# Reading a Nanobody Interface on a Brachymonas Esterase

The target is a phospholipase/carboxylesterase from Brachymonas, possibly one domain of it: MTTQPGDAIPVTVPAPHDLITSWPEQPQQLFLLFHGAGQKPSDMLDMAQRLSRQFPQGVVACVAAPHAYDEGEGFQWYSHRGESDENRPERLLPARLELSATVRAWQRHTGLGPERTALLCFAQSATVALEAVAAEQDLAARLFAVAGRFDRLPEQMHQHTCIHWMHGKDDEVMPYQAAVEAGYRLRDLDADFSVDVFPETGHCVTEEMEQRIFHLLANHVPLRLWRQAMAEAGQPDTPPPSSLH

The starting binder is a nanobody: EVQLLESGGGLVQAGDSLRLSCAASGRTFSIKIMGWFRQAPGKEREFVAAIILSEGSTYYADSVKGRFTISRDNAKNTVYLQMNSLKPEDTAIYYCAAFVAGGPSGGLLSNSETYWGQGTQVTVSS

Structure prediction before any mutation:
């Protein structure tokens, strides 16, 4: 359940600022929405409500990042104050462990495992979630990463999380080239992924991005699910000798 | 682009057989896995059967193993689902699905895409 053996960060969910928009009696899916640095769970609320209507068998929660933002009322996973290429790994490590523990706590709380978990993350939380799924092969079946980045491009990647990356072409906070560069690396690593770049779009989650997310949730079968179904079937059968082949 | 067209659904009685077909068109040489999923009212779409096109290996959900057979006709780019000993709990919309390797969609980068047929209804009465 943790990102490392013997290391567990205690997290109780729902946290005080978390918002839940749906919890059906027989839930089949867990959707966790993570806001950007300086934002609040309420900034994801409109998308969460539309997600709840389109996927009525889902538990849908907007999750607060655990730390107060550097200035103002919002929340964050780590501080950008004094951030450099040299200290970013030190800040990201605790953040990804804490995000992983938060996801695991929701999974325990709902009884819905990684294979039924989708993470929808914007900006800082997308960066933290990308690092978490790169470090843990059994955290979630799907990650929707909007306007995030890897701190450093991964040298290996598993196929247990399908990474759907979305980025505005005119994003002046996180240049879209980071997503494209990551996409080429993920392709070379044979990861389960996609990258969408949206023209005339800045640093935000738009309705067009949201519709793409909902389309992928409904229509894309992650490689993990194909493989899991085949593994549960046991040894492959061969066709009879007189079959069509 | 890949297009999938199912046929062969219908209303039958328990114990009967049906054969579903799924014809693929478009970038068919890129299709690596074809399979069937089904969705009963109020339930999630669930895996039924798959065939790996390069080697012919087949896989079945436990609930259909021994009753259903997936097969292919590579000359026609078509897979079949032979469904024998049908039960009322097999009632669902049956969807053909294809795992397609490589190639971006709409200017995107991706390593795989999923394509679906429109679905065909199978109803098994007691």
């Amino acid at each position: 359940m943790t990102t490392q053996p013997g290391d567990a960060i205690p997290v109780t969910v729902p946290a005080p600022h978390d918002l839940i928009t749906s919890w059906p009696e027989q839930p089949q899916q867990l959707f966790l929405l993570f806001h950007g640095a300086g934002q609040k769970p309420s900034d994801m609320l409109d998308m969460a409500q539309r997600l709840s209507r389109q996927f009525p068998q889902g538990v849908v929660a907007c999750v607060a990042a655990p730390h107060a933002y550097d200035e103002g009322e919002g929340f964050q996973w780590y501080s950008h104050r004094g951030e450099s290429d040299e200290n970013r790994p030190e800040r990201l490590l605790p953040a990804r462990l804490e995000l992983s523990a938060t996801v695991r706590a929701w999974q325990r709380h709902t009884g819905l495992g990684p294979e039924r978990t989708a993470l929808l993350c914007f900006a800082q939380s997308a960066t933290v979630a990308l690092e978490a799924v790169a470090a843990e092969q059994d955290l979630a079946a799907r990650l929707f990463a909007v306007a995030g980045r890897f701190d450093r491009l991964p040298e290996q990647m598993h196929q247990h999380t399908c990474i759907h990356w979305m980025h505005g072409k005119d994003d002046e906070v996180m240049p879209y080239q980071a997503a494209v560069e990551a996409g080429y690396r993920l392709r070379d690593l044979d990861a389960d992924f996609s990258v969408d770049v949206f023209p005339e779009t800045g640093h935000c989650v738009t309705e067009e991005m949201e519709q793409r997310i909902f389309h992928l949730l409904a229509n894309h079968v992650p490689l993990r699910l194909w493989r899991q179904a085949m593994a549960e079937a046991g040894q492959p059968d061969t066709p009879p000798p007189s079959s069509l082949h | 682009e890949v297009q999938l067209l199912e046929s062969g659904g219908g209303l039958v009685q328990a114990g009967d057989s049906l054969r579903l077909s799924c014809a693929a068109s478009g970038r068919t040489f890129s299709i690596k896995i074809m399979g069937w999923f089904r969705q009963a009212p109020g339930k999630e779409r669930e895996f039924v059967a798959a065939i790996i096109l390069s080697e012919g290996s087949t896989y079945y959900a436990d609930s259909v193993k021994g009753r259903f057979t997936i097969s292919r006709d590579n000359a026609k780019n078509t897979v079949y689902l032979q469904m024998n000993s049908l039960k009322p709990e097999d009632t669902a919309i049956y969807y053909c699905a294809a795992f397609v390797a490589g190639g971006p969609s709409g200017g995107l980068l991706s390593n795989s895409e999923t394509y679906w047929g429109q679905g065909t209804q199978v109803t098994v009465s007691s």

Numbering runs sequentially along each chain, not by an antibody scheme. All structures here come from modelling, and all effects on binding are predictions drawn from those models, not measurements.

The site has two main parts. In one, the binder's CDR3 loop pairs with the target strand from Asp192 to Asp196, beside a helix carrying Tyr184 and Arg187. In the other, loop and framework residues gather around the target's Val221, Leu223 and Trp226. Every swap is in the binder, and each mutant is compared with the baseline, the best design so far.

## CDR3 between the strand and Trp226

Phe99→Leu + Leu108→Ile + Ser112→Phe is predicted to strengthen binding. Ser112 only grazes the target, whereas Phe112 lies against its Asp192 and Leu223. Leu99 keeps target Trp226 but gives up Leu223, and Ile108 gains a backbone hydrogen bond to target Val195. The new ring plausibly buries more nonpolar surface, though no swap can be credited alone. This mutant becomes the baseline.

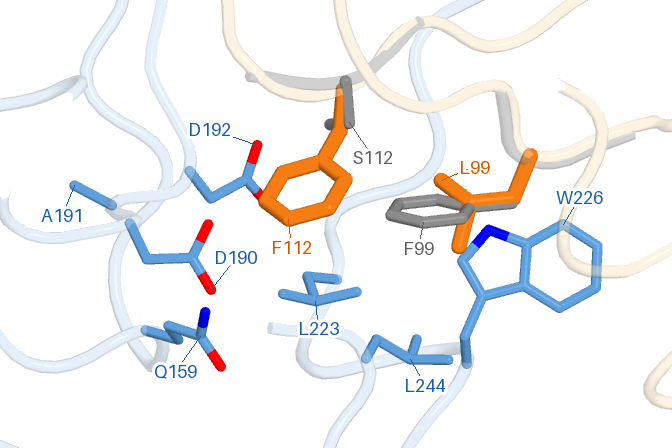
Ser112→Phe and Phe99→Leu, with old side chains in gray, new ones in orange, and target residues including Asp192, Leu223 and Trp226 in blue. These views use one predicted model apiece and draw its polar contacts as dashes; a bond that most other predictions lack is treated as absent in the text.

Leu99→Phe + Ile108→Gly + Thr114→Ser is strongly disfavored by the calculation. In the baseline, Ile108 pairs with the target strand, and Thr114 hydrogen-bonds to target His220 and Val221. The mutant cannot be placed reliably, so there are no new contacts to explain the loss.

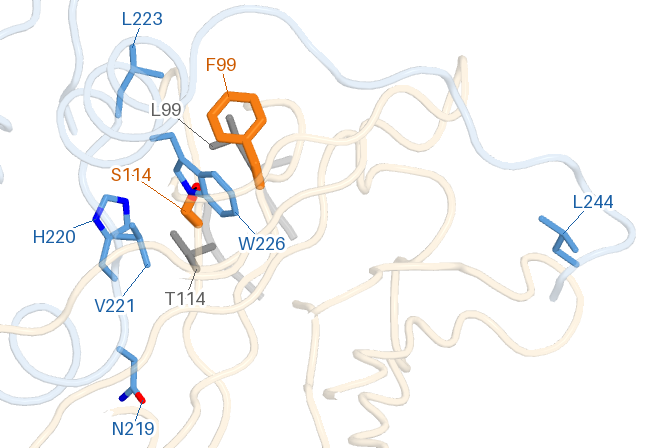
Thr114→Ser and Leu99→Phe near target His220, Val221 and Trp226.

With Leu99→Ile + Leu109→Ile + Thr114→Ser, predicted binding is much weaker. Ile99 still meets target Trp226, and Ile109 trades target Arg187 for Val180. Ser114 holds target Val221 and bonds to Trp226, but loses His220. Threonine's methyl group may help seat this part of the loop, although the isoleucines could also contribute to the loss.

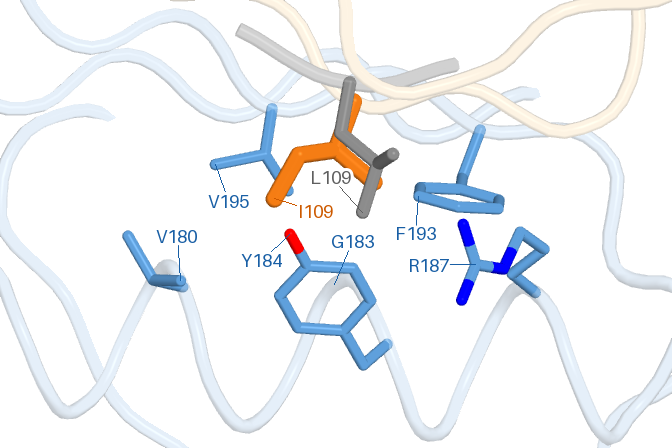
Leu109→Ile among target Val180, Tyr184, Arg187 and Phe193.

## Along the target strand

Asn111→Gly leaves predicted binding about the same. Asparagine rests against target Arg187 and Phe193 and hydrogen-bonds to the backbone of Ala191. Glycine, in a shifted pose, bonds to the Phe193 backbone instead, while binder Phe112 picks up Ala191. These gains may offset the missing side chain. The baseline keeps asparagine.

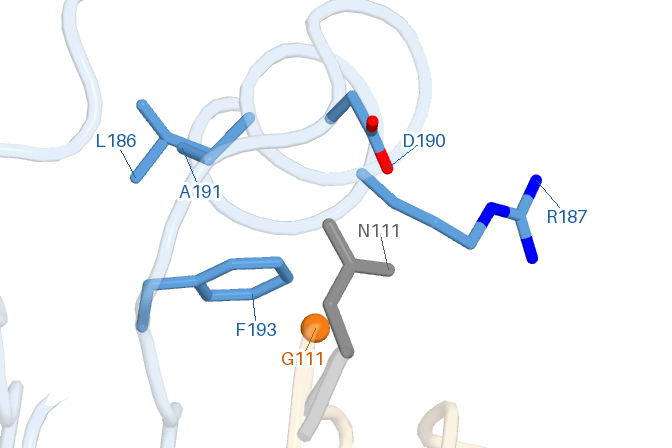
Asn111→Gly beside target Arg187, Ala191 and Phe193.

Gly107→Trp + Leu109→Met + Ser110→Asn is neither favored nor disfavored by the calculation. The pose shifts, and where glycine made little contact, Trp107 reaches target Lys169, Val197 and Pro199. Met109 preserves the backbone bond to target Val195, and Asn110 stays against Ser194. A broader footprint need not improve a design, and these swaps are not kept.

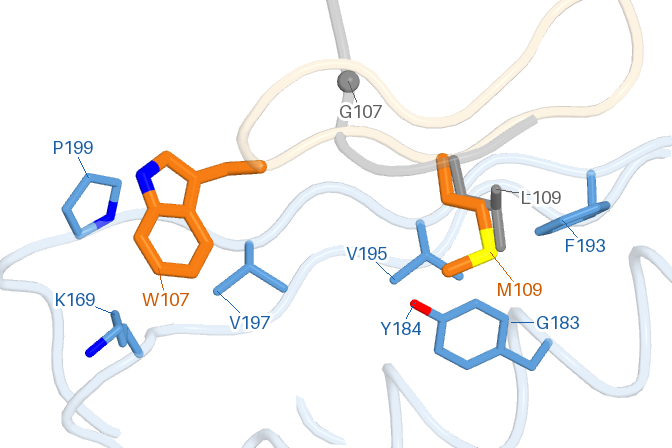
Leu109→Met and Gly107→Trp with target Lys169, Tyr184, Phe193, Val197 and Pro199.

Asn111→Asp is predicted to destabilize the complex severely. Aspartate still contacts target Phe193, but loses the bond to Ala191 and brings a negative charge close to Asp190. Since glycine is tolerated here, repulsion is a likelier cause than loss of the amide.

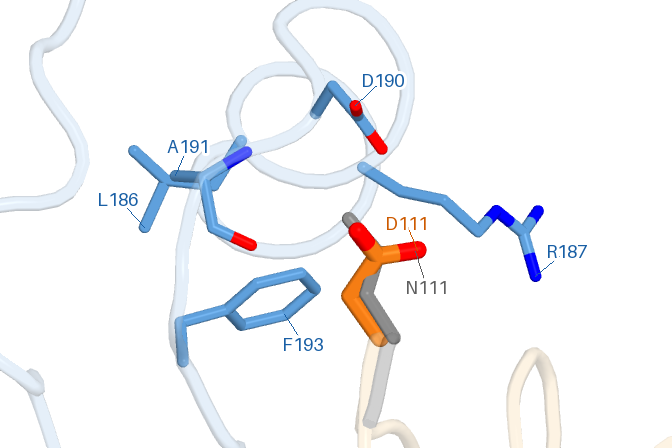
Asn111→Asp near target Arg187, Asp190 and Phe193.

The Phe112→Pro mutant is predicted to bind far more weakly. The ring's contacts with target Asp192 and Leu223 disappear, the pose moves, and binder Leu109 loses its backbone bond to target Val195. A new salt bridge from binder Glu113 to target Arg212 does not compensate. Proline probably both removes useful bulk and distorts the loop.

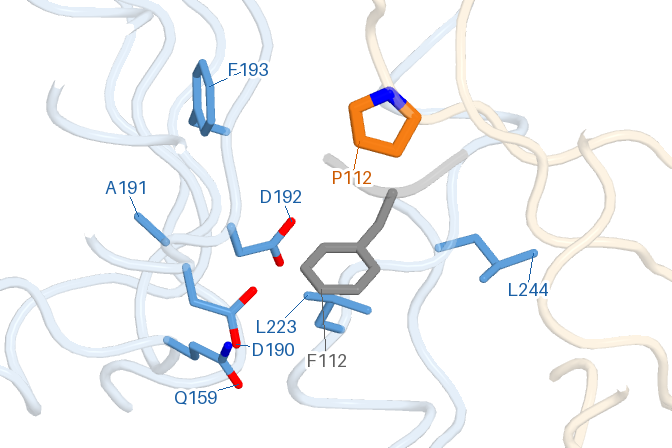
Phe112→Pro with target Asp192, Phe193 and Leu223.

## CDR1 and CDR3 across the site

Ile33→Gly + Met34→Ile + Asn111→Asp is predicted to weaken binding greatly. Ile33 sits against target Trp226 and Leu244, whereas Gly33 and Ile34 only brush Trp226. Binder Phe37 also leaves that ring as the pose shifts. Asp111 again lies near target Asp190, which may suffice to explain the loss, so the CDR1 swaps cannot be judged separately.

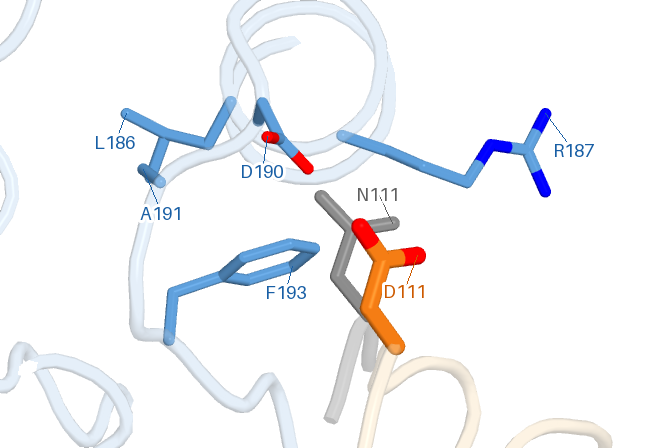
Asn111→Asp beside target Arg187, Asp190 and Ala191.

After Ile108→Trp, predicted binding is essentially unchanged. The indole exchanges target Val197 for Val180, Tyr184 and Val195, while the backbone bond to Val195 persists. This position seems to accept quite different hydrophobic shapes. Isoleucine stays.

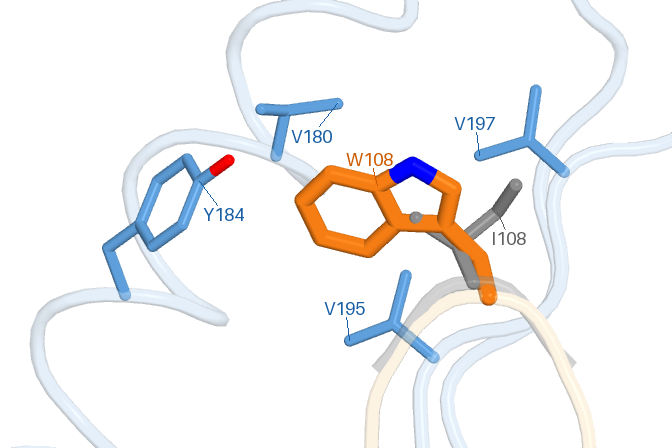
Ile108→Trp among target Val180, Tyr184, Val195 and Val197.

The calculation strongly disfavors Lys32→Trp + Ile33→Met + Gly106→Tyr. Trp32, like the lysine, hardly reaches the target. Met33 keeps target Trp226 and trades Leu244 for Met230. Tyr106 settles against target Asp196 and Arg212 and hydrogen-bonds to Glu208. Elsewhere, binder Thr114 loses its bond to target His220, but these mixed changes do not clearly explain so large a drop.

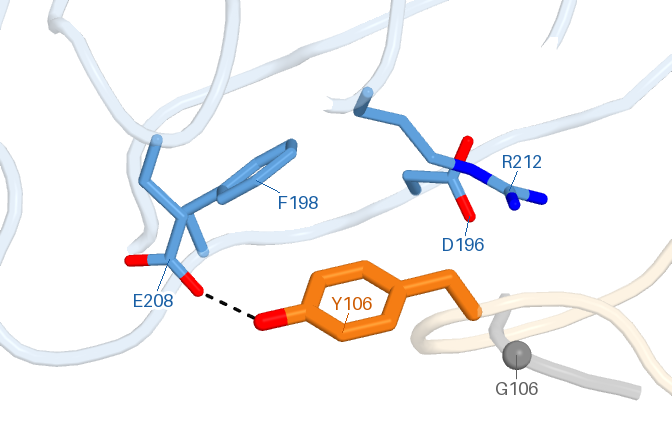
Gly106→Tyr with target Asp196, Phe198, Glu208 and Arg212.

Ile33→Ala is predicted to stabilize the complex. Alanine gives up target Leu244 but still touches Trp226, and the binder repositions. Its Arg45 now hydrogen-bonds to target Asn219, its Phe47 moves from Ala229 to Leu225, and its Ile52 meets Ala229. Binder Phe37 and Tyr59 release Trp226 and Met230, respectively. The smaller side chain may let this whole face settle better. Ala33 joins the baseline.

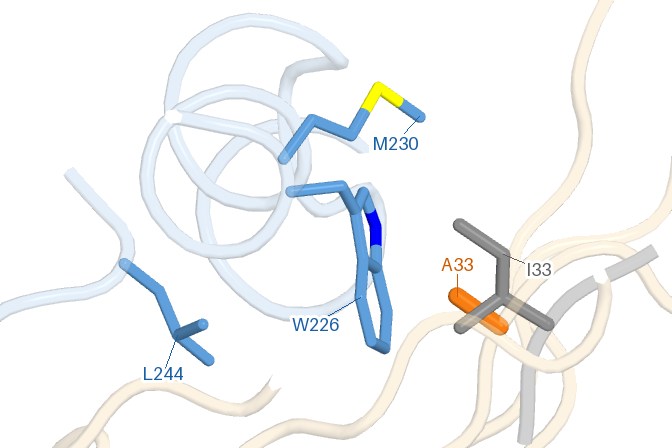
Ile33→Ala near target Trp226, Met230 and Leu244.

For Gly35→Thr + Ser57→Asp + Asn111→Ser, predicted binding is far weaker. Thr35 gains contact with target Trp226, Asp57 finds no lasting partner, and Ser111 leaves target Arg187 while bonding to Asp192 and Phe193. The pose shifts, separating binder Ala33 from Trp226 and breaking the bond from binder Arg45 to Asn219. Added bulk at 35 may disturb the fit, but that swap is not tested alone.

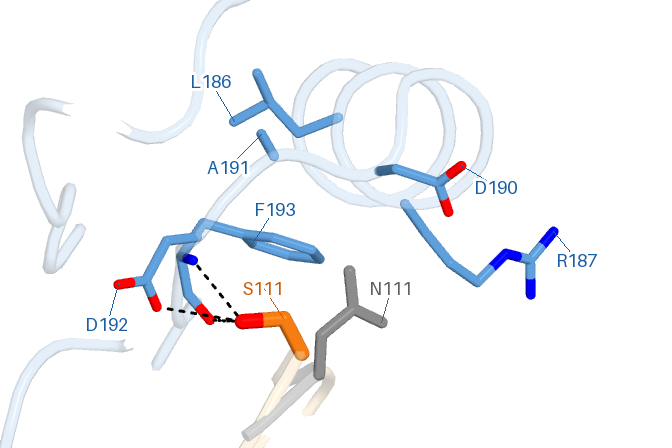
Asn111→Ser with target Arg187, Asp192 and Phe193.

## The pocket by Tyr184 and Phe193

Ile108→Gln + Leu109→Asn + Ser110→Leu is predicted to weaken binding sharply. In the baseline, Ile108 touches target Asp196, Ser110 touches Ser194, and Leu109 nestles among Gly183, Tyr184 and Phe193. Modelling yields no dependable arrangement for the mutant. A polar amide may suit that largely nonpolar pocket poorly, though this remains conjecture.

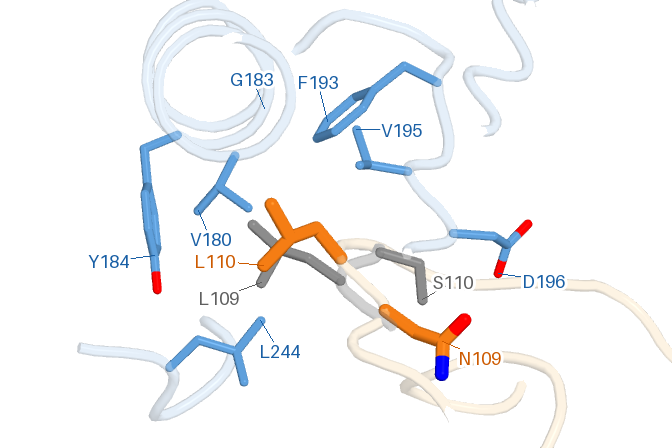
Ser110→Leu and Leu109→Asn near target Tyr184, Phe193 and Val195.

Leu109→Ile alone makes little difference to predicted binding. Isoleucine retains target Tyr184, Phe193 and the backbone bond to Val195, and exchanges Gly183 for Val180. Binder Arg45 loses its bond to target Asn219. The pocket appears to accept either isomer, suggesting that the earlier triple containing this swap suffered from its other changes, albeit on a different baseline. Leucine stays.

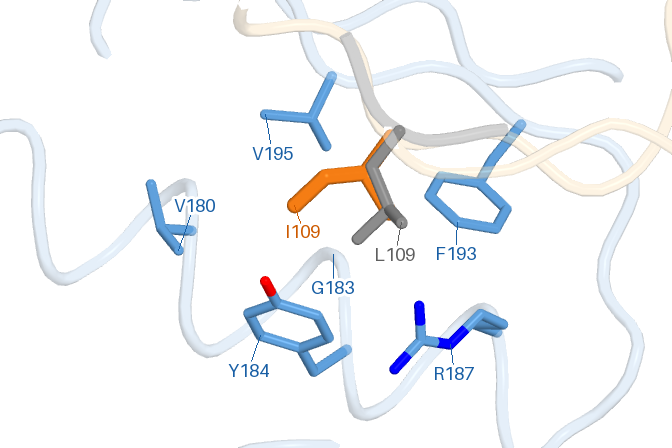
Leu109→Ile with target Val180, Gly183, Tyr184 and Phe193.

## From His220 to Met230

Thr114→Tyr is predicted to destabilize the complex greatly. Threonine fits against target Val221 and hydrogen-bonds to its backbone. The tyrosine mutant has no trustworthy pose to inspect, but its ring may be too large and its hydroxyl too distant to do the same job.

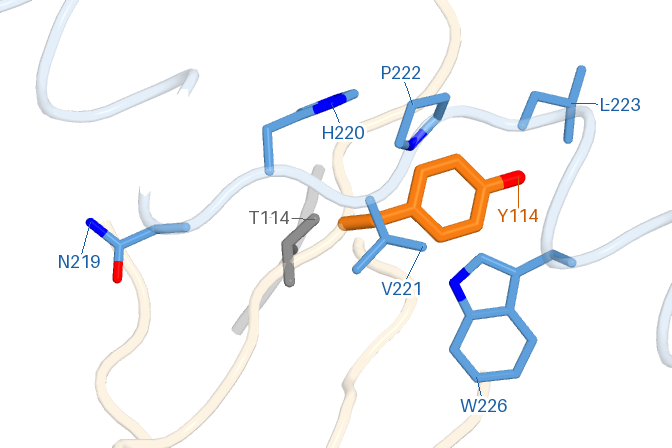
Thr114→Tyr beside target His220, Val221 and Trp226.

The Ile52→Trp mutant is predicted to bind about as tightly as the baseline. Tryptophan keeps target Met230 and exchanges Ala229 for Trp226 and Arg227, while binder Lys65 gains a salt bridge to target Glu232. The new contacts bring no clear advantage, and the swap is not kept.

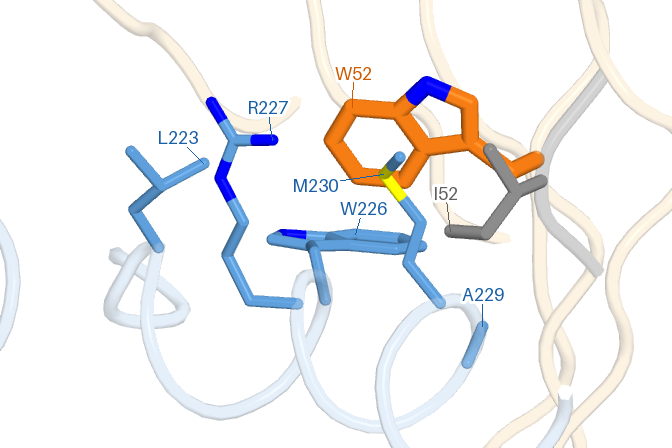
Ile52→Trp among target Trp226, Arg227, Ala229 and Met230.

## The whole interface

The best design carries Ile33→Ala + Phe99→Leu + Leu108→Ile + Ser112→Phe. It is predicted to bind much more tightly than the starting nanobody, and its interface is modelled with confidence.

Its sequence is: EVQLLESGGGLVQAGDSLRLSCAASGRTFSIKAMGWFRQAPGKEREFVAAIILSEGSTYYADSVKGRFTISRDNAKNTVYLQMNSLKPEDTAIYYCAALVAGGPSGGILSNFETYWGQGTQVTVSS

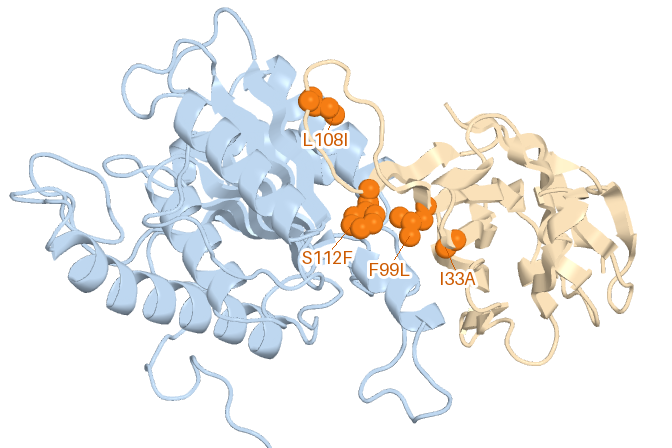
The final complex, with the target in pale blue, the binder in pale orange, and side chains that differ from the start as orange spheres.

Along the target strand, the predictions favor a CDR3 that pairs with Val195 and places a hydrophobic side chain, leucine or isoleucine at binder position 109, against Tyr184 and Phe193. They favor an uncharged asparagine or glycine at 111, and phenylalanine at 112 spanning target Asp192 and Leu223.

Around target Trp226, the favored binder has a small alanine at 33 and leucine at 99, with compact Thr114 bonding to the target's Val221 backbone. Framework residues Phe37, Phe47 and Trp116 complete the modelled contact surface, though none is varied.

The predictions argue against negative charge at binder position 111, proline at 112 and a bulky ring at 114. Tryptophan at 52 or 108 is tolerated without predicted gain, so fit appears to matter more on this target than added bulk.